# Side-chain swaps in a nanobody designed against S-adenosylmethionine decarboxylase proenzyme

The target was S-adenosylmethionine decarboxylase proenzyme from Pseudomonadota: MIPAELQHSGTHLVADLHGIARALLCDSDAIEALLRQAALAAGATIVYSHFHAFGPGQGVTGVVLLAESHISIHTWPETGFAALDIFMCGGAEPRRALGLIEAGLTPAASTVQELPRGYSVVGP

The starting binder was a nanobody (VHH) of 116 residues: EVQLVESGGGLVQPGRSLTLSCAASGFTGDFLIAGWYRQAPGKQRELVAAIVDDSIFYADSVKGRFTISRDNAKNSIYLQMNSLRPEDTALYYCAAKGLYDTSFYWGQGTQVTVSS

The two are predicted to dock like this:
């Protein structure tokens, strides 16, 4: 049996954000700045980030790599949708990152799943 | 039910100050996000300032001039706006969201007009 305290534990937030204004989902520079600020608000250390815009008026996909894991996003401006995930370990607080991202994107609705990672003991 | 009511807007001359207030009713102390947004005619609504948990964020255009604060005992969110400029003219909205809420609570807005 491997006790939970012997594994590196983390929290993975998986969020679907709906009803976001189209202009907010097309701007790769603004999205990168927002996610980098969110990582810092969570107490994370940024290693690298890269964001790709698929063209004028089109979506963005990107990642912020952290010492504490990562934040990633993919946007669909045509439907006002963004798929977001925030994985953080250690003392970082992924809910603060999610909160700032939502404050910046102001979705009309969101759903969030919180998944513990690397934290379980064996047993079904 | 959570309700947000803004107050404190008005007509002011450039360089003057205003304080906006947002009274939240039904608040249980579990809000993750509390913030102020603004929308000028013909423009998209933009974030002005937010409190996210213990962190405070400002738009670059207002940094150093505006201060957001929260009084949990009064369930109120404030925006102190100093050195107002004509470009700050907008309808100002208070918004808040709990960690597990699916949507934001929004106020109806209070108009700020900065003009000579």

The site centred on a target helix carrying Arg95, Arg96, Gly99, Leu100, Glu102 and Ala103. On one side lay a second helix bearing Ala41, and on the other a loop and strand running from Thr106 to Ser110. The binder met this surface with its three complementarity-determining regions (CDRs) and part of its framework. Residues are numbered sequentially along each chain, not by an antibody scheme.

All structures and effects described here were predicted by computation, and none was measured. Each mutant carried one swap in the binder and was compared with the parent sequence, meaning the best design up to that point.

1. The swap p.Ser55Val altered a CDR2 serine that only grazed target Ala41 and Arg96. Its predicted effect on affinity was beneficial. Valine packed against target Arg96, and binder framework residue Leu47 gained contact with target Ala103. The branched, nonpolar side chain probably covered the hydrocarbon stem of the arginine better than serine had. This mutant became the parent sequence.

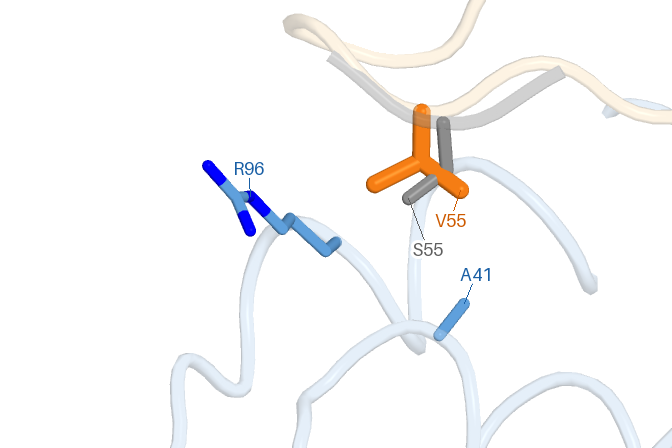
The p.Ser55Val swap, with the old side chain in gray, the new one in orange, and target Ala41 and Arg96 in blue. Dashes in these pictures mark polar contacts in a single prediction; the text follows the consensus of the predictions, so the two can differ.

2. In CDR3, p.Lys97His replaced a lysine that lay against target Glu102 and formed a salt bridge with it. The swap was predicted to weaken binding greatly. Histidine scarcely reached the glutamate; being shorter and mostly uncharged at neutral pH, it presumably could not sustain the ion pair. The binder kept Lys97.

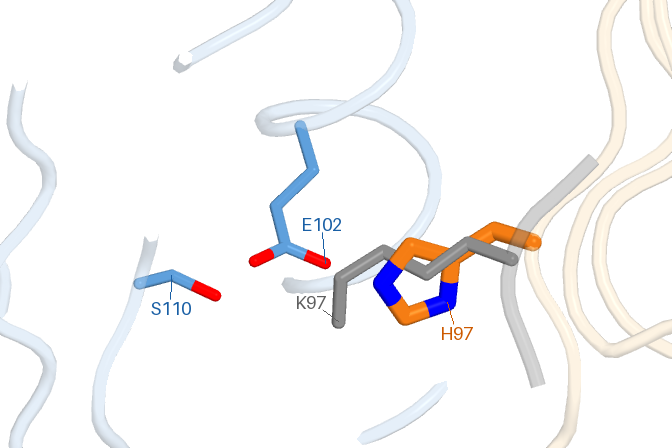
The p.Lys97His swap with target Glu102 and Ser110.

3. In CDR1, p.Leu32Phe replaced a leucine in marginal contact with target Arg95. The computed change in binding was an increase. Phenylalanine packed against that arginine, and binder Ser103 gained a hydrogen bond to the backbone of target Ala108. A flat aromatic ring offers arginine a broad surface to rest on, which may explain the gain. The swap joined Val55 in the parent sequence.

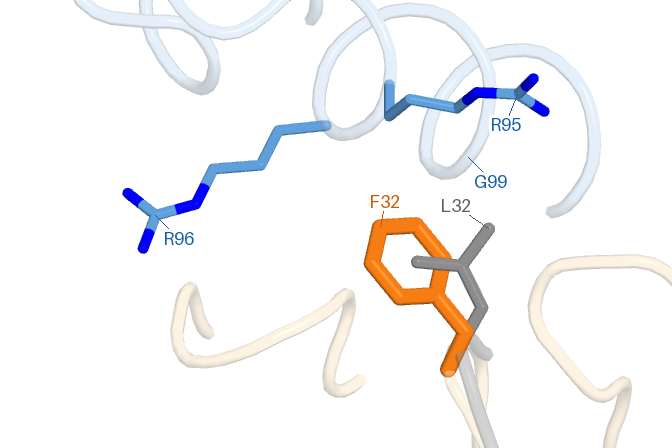
The p.Leu32Phe swap with target Arg95, Arg96 and Gly99.

4. The swap p.Val52Ile enlarged a CDR2 valine seated against target Arg96, Gly99 and Leu100. In terms of predicted binding, the mutant was essentially unchanged. Isoleucine touched the same residues, so one extra carbon appeared to fit without adding anything useful. Valine was retained.

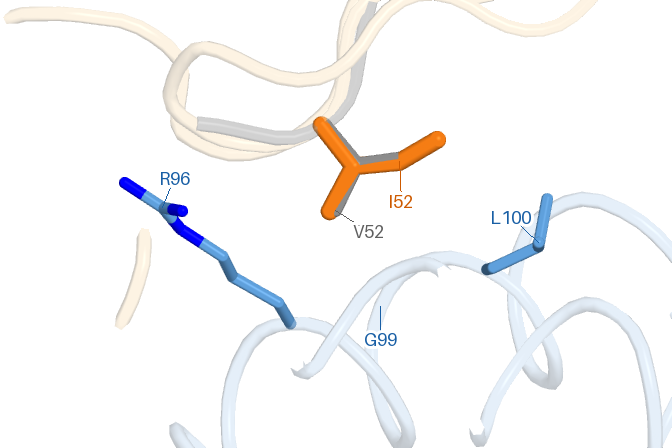
The p.Val52Ile swap with target Arg96, Gly99 and Leu100.

5. The swap p.Val52Tyr put an aromatic ring in place of the same valine, over target Arg96, Gly99 and Leu100. Following it, the nanobody was expected to bind far more weakly. Tyrosine met target Arg96 and Gly99 but not Leu100. Binder Phe32 lost its packing against target Arg95, as did binder Asp53 against target Arg96, although CDR3 gained contacts with target Thr106 and Ala109. This redistribution suggested that the ring was too large and had shifted the binder. The swap was discarded.

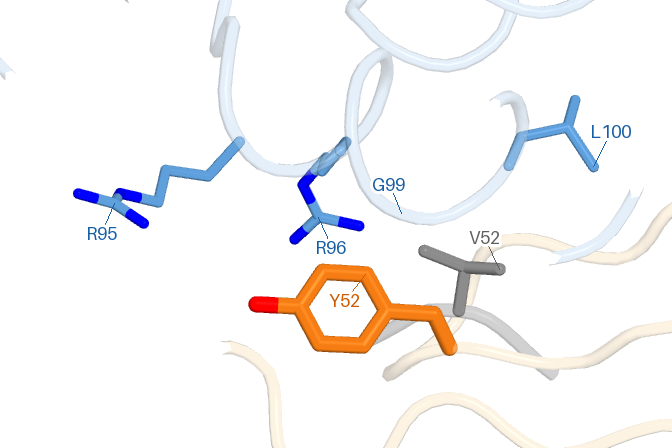
The p.Val52Tyr swap with target Arg95, Arg96, Gly99 and Leu100.

6. The swap p.Asp54Glu lengthened a CDR2 aspartate that had formed a salt bridge with target Arg96 in the starting design but only brushed it in the parent sequence. The mutant kept about the same predicted affinity. Glutamate did form the salt bridge, but the cost of desolvating and ordering a flexible side chain may have cancelled the benefit. Aspartate stayed.

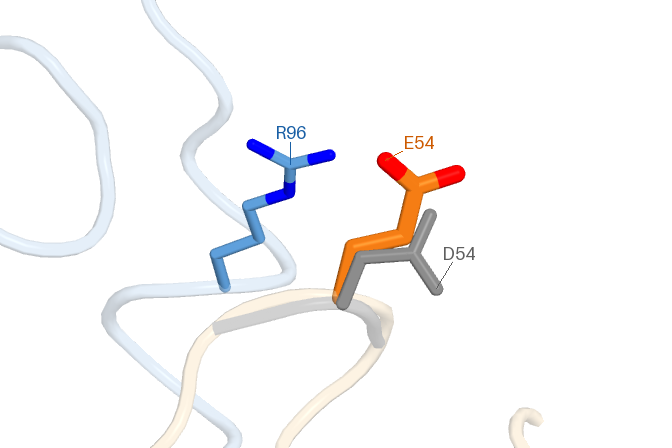
The p.Asp54Glu swap with target Arg96.

7. The swap p.Phe32Tyr added a hydroxyl to the ring resting on target Arg95. No appreciable effect on affinity was expected. Tyrosine preserved the packing and added a hydrogen bond to the backbone of target Arg96, perhaps merely exchanging one with water. It was not carried forward.

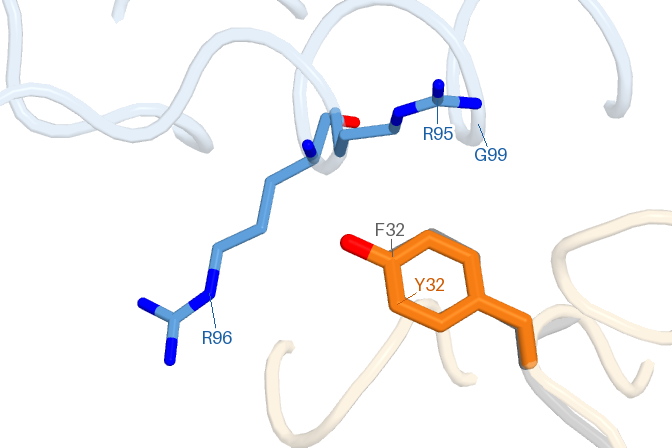
The p.Phe32Tyr swap with target Arg95, Arg96 and Gly99.

8. The swap p.Asp54Leu removed a negative charge at the fringe of target Arg96. It left modelled binding about the same. Leucine also made little contact with the arginine, suggesting that neither charge nor hydrophobic surface mattered much here. The parent sequence stood.

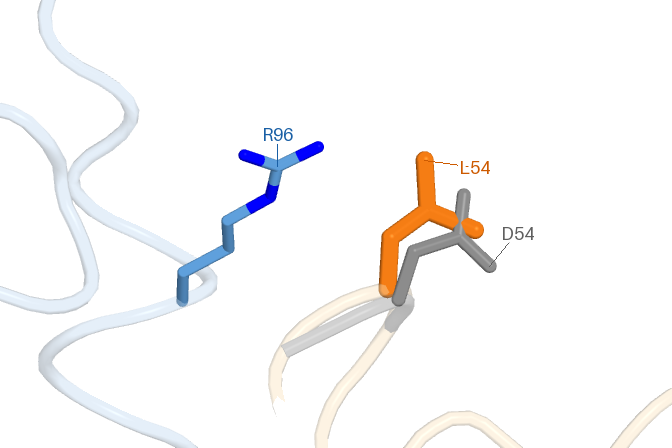
The p.Asp54Leu swap with target Arg96.

9. With p.Asp54Gln, the aspartate skirting target Arg96 became a neutral amide. The predicted change in binding was negligible. Glutamine likewise only grazed the arginine and was not adopted. Acidic, nonpolar and neutral polar side chains had fared alike, as would suit a peripheral position.

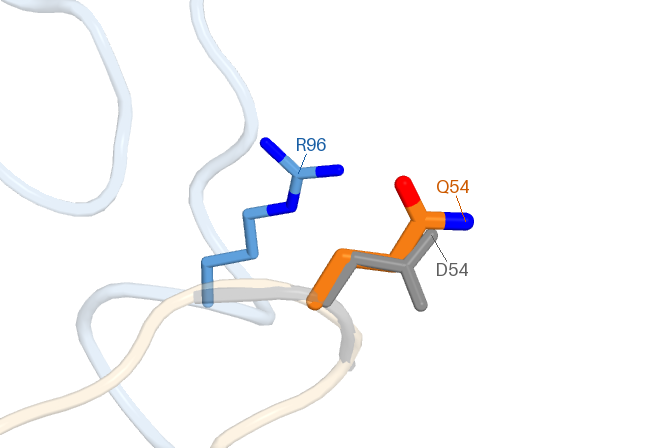
The p.Asp54Gln swap with target Arg96.

10. The swap p.Phe32Glu exchanged the ring lying against target Arg95 for a carboxylate. In predicted binding, this mutant was impaired. Glutamate hardly touched the arginine and formed no salt bridge, while binder Ser103 lost its hydrogen bond to target Ala108. A nearby opposite charge was apparently no substitute for aromatic packing, and phenylalanine remained.

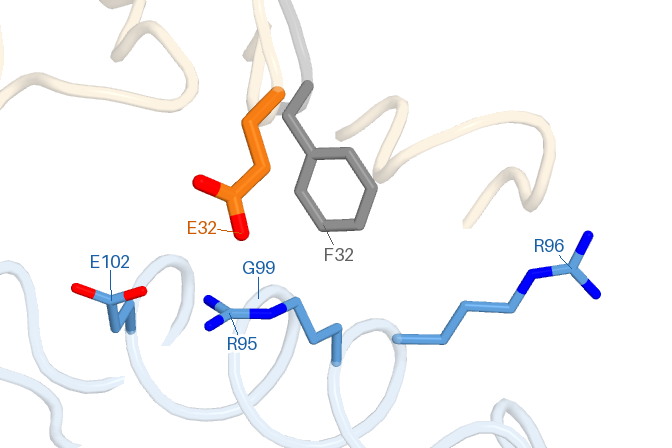
The p.Phe32Glu swap with target Arg95, Arg96, Gly99 and Glu102.

11. The swap p.Val55Trp replaced a valine that by now packed against both target Ala41 and Arg96. Afterwards, the nanobody was predicted to bind about as strongly as before. Tryptophan lay against target Leu40 and Ala41 but gave up Arg96, and the hydrogen bond from binder Ser103 disappeared. One patch of packing seemed to have been traded for another. Valine was kept.

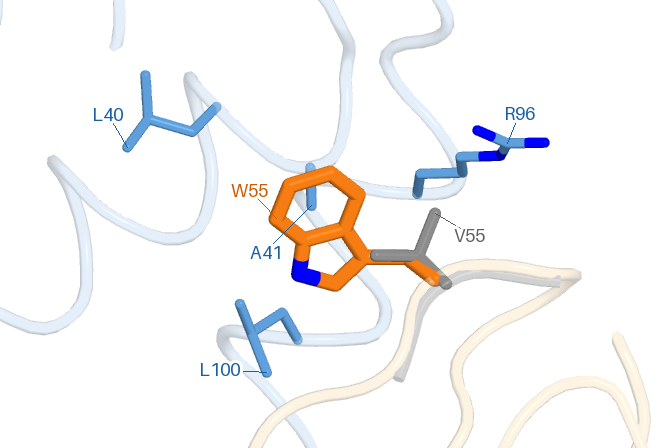
The p.Val55Trp swap with target Leu40, Ala41, Arg96 and Leu100.

12. In CDR3, p.Phe104Arg replaced a ring packed against target Glu102. The mutant lost predicted affinity. Arginine formed a hydrogen bond to the backbone of that glutamate without pairing with its charge, which probably did not repay the lost packing. The swap was set aside.

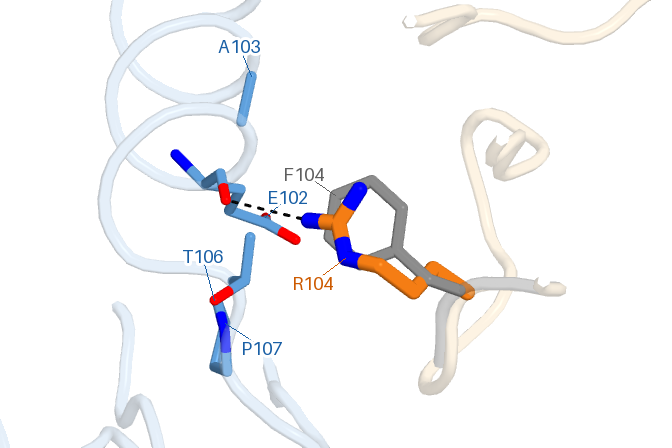
The p.Phe104Arg swap with target Glu102, Ala103, Thr106 and Pro107.

13. The swap p.Asp53Trp replaced a CDR2 aspartate that packed and formed a salt bridge with target Arg96, but also sat near the like charge of target Glu93. The computed effect on affinity was detrimental. Tryptophan packed against target Arg95 instead; binder Phe32 gained contact with target Gly99, and binder Ser103 lost its hydrogen bond. The aspartate's hold on target Arg96 was probably worth more than the new packing and relief of repulsion together. Aspartate was retained.

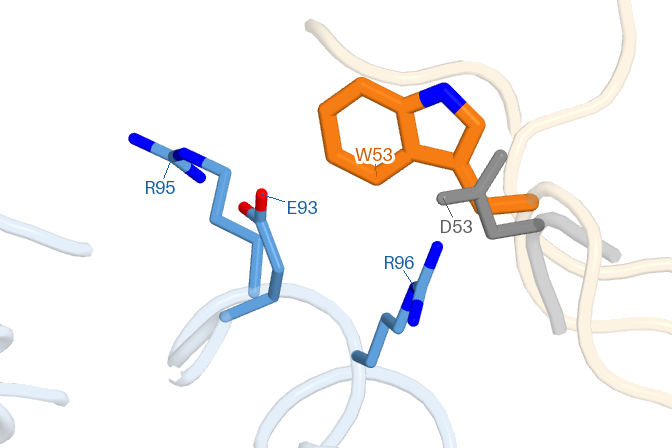
The p.Asp53Trp swap with target Glu93, Arg95 and Arg96.

14. The swap p.Phe32Trp enlarged the ring covering target Arg95. It was predicted to leave binding much as it was. Tryptophan made the same contact, suggesting that phenylalanine already supplied enough aromatic surface. The parent sequence did not change.

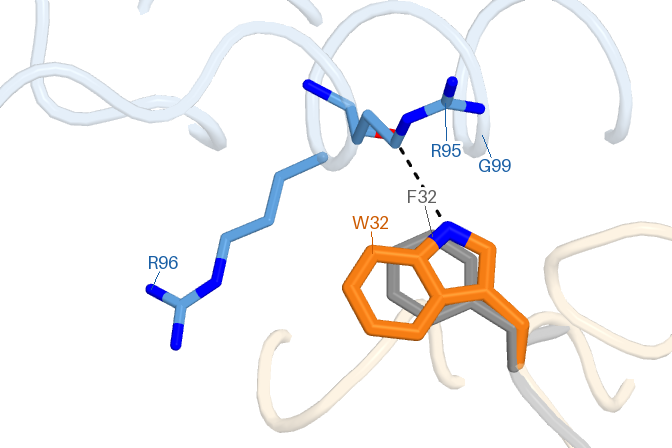
The p.Phe32Trp swap with target Arg95, Arg96 and Gly99.

15. The swap p.Val52Phe introduced a nonpolar ring where valine met target Arg96, Gly99 and Leu100. The modelled change in binding was a large decrease. Phenylalanine kept these partners, and packing was gained elsewhere on target Gly99 and Thr106, but binder Asp53 no longer packed against target Arg96 and binder Ser103 lost its hydrogen bond. The contacts alone did not explain so large a penalty. As with tyrosine, crowding against the helix was the likely cause, and valine stayed.

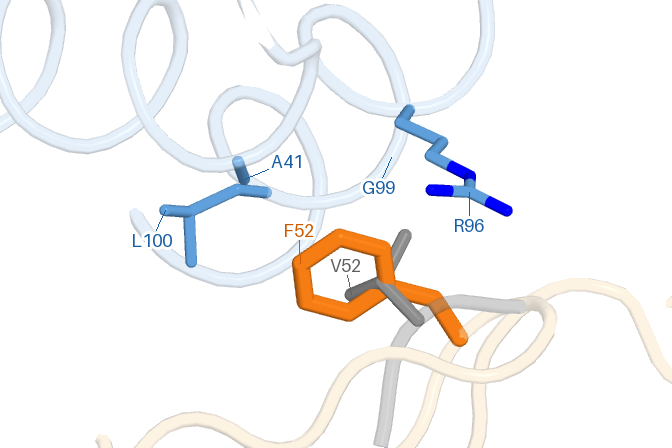
The p.Val52Phe swap with target Ala41, Arg96, Gly99 and Leu100.

16. The swap p.Thr102Ile altered a CDR3 residue whose backbone was hydrogen-bonded to that of target Ser110. In expected binding, the mutant was effectively unchanged. The bond persisted, and isoleucine added packing against target Ala109. The position seemed to contribute chiefly through its main chain, and threonine was kept.

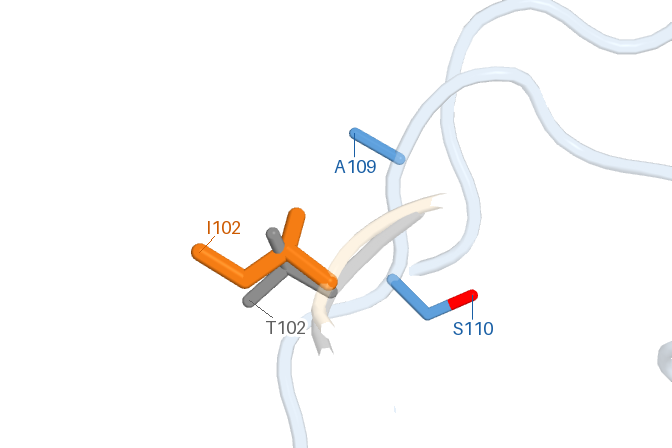
The p.Thr102Ile swap with target Ala109 and Ser110.

17. The swap p.Ser103Gly replaced the CDR3 serine that was hydrogen-bonded to the backbone of target Ala108. Following it, the nanobody was computed to bind about as strongly as before. Glycine lost the bond and barely met the alanine, while binder Phe104 gained packing against target Thr106. Either the bond contributed little or the new contact offset its loss. Serine remained.

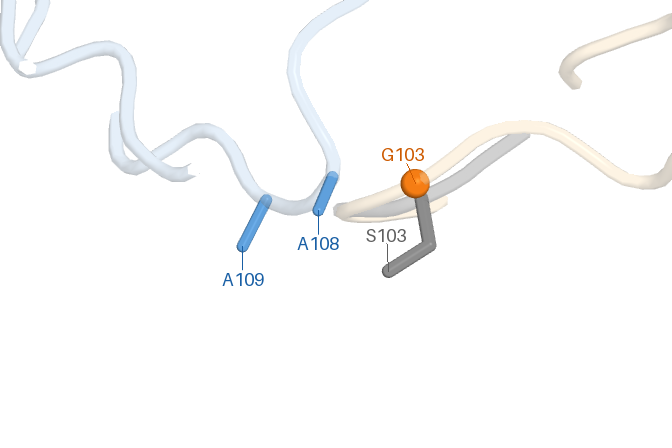
The p.Ser103Gly swap with target Ala108 and Ala109.

The best design overall was mutant 3, carrying p.Leu32Phe + p.Ser55Val. Its interface was modelled with confidence, and its predicted binding was far better than that of the starting design.

Its sequence was: EVQLVESGGGLVQPGRSLTLSCAASGFTGDFFIAGWYRQAPGKQRELVAAIVDDVIFYADSVKGRFTISRDNAKNSIYLQMNSLRPEDTALYYCAAKGLYDTSFYWGQGTQVTVSS

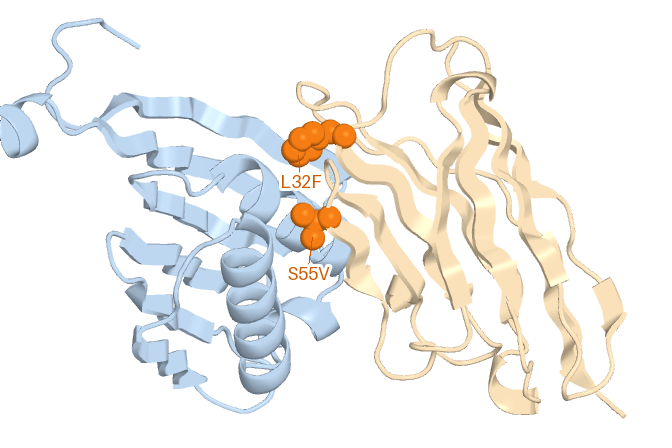
The whole final complex, with the target in pale blue, the binder in pale orange, and the side chains changed by p.Leu32Phe + p.Ser55Val as orange spheres.

The predictions favored a binder that both covered the long side chains of the central target helix and paired with their charges. Target Arg95 was best served by an aromatic residue at binder position 32, whether phenylalanine, tyrosine or tryptophan. Target Arg96 favored a salt bridge from binder Asp53, while target Glu102 favored one from binder Lys97 together with the ring of binder Phe104. Binder position 52, over target Gly99 and Leu100, called for a compact aliphatic residue such as valine or isoleucine. Binder position 55 favored hydrophobic packing and had room for valine or tryptophan, and positions 54, 102 and 103 tolerated the swaps tried. Binder Ile33, Tyr37, Leu47, Phe57, Leu99 and Trp106 completed the interface but were not varied.

The predictions disfavored aromatic rings at binder position 52, the tested replacements of the salt-bridging binder residues Asp53 and Lys97, and the exchange of a well-packed ring at binder position 32 or 104 for a charged side chain, even one that looked complementary to the target.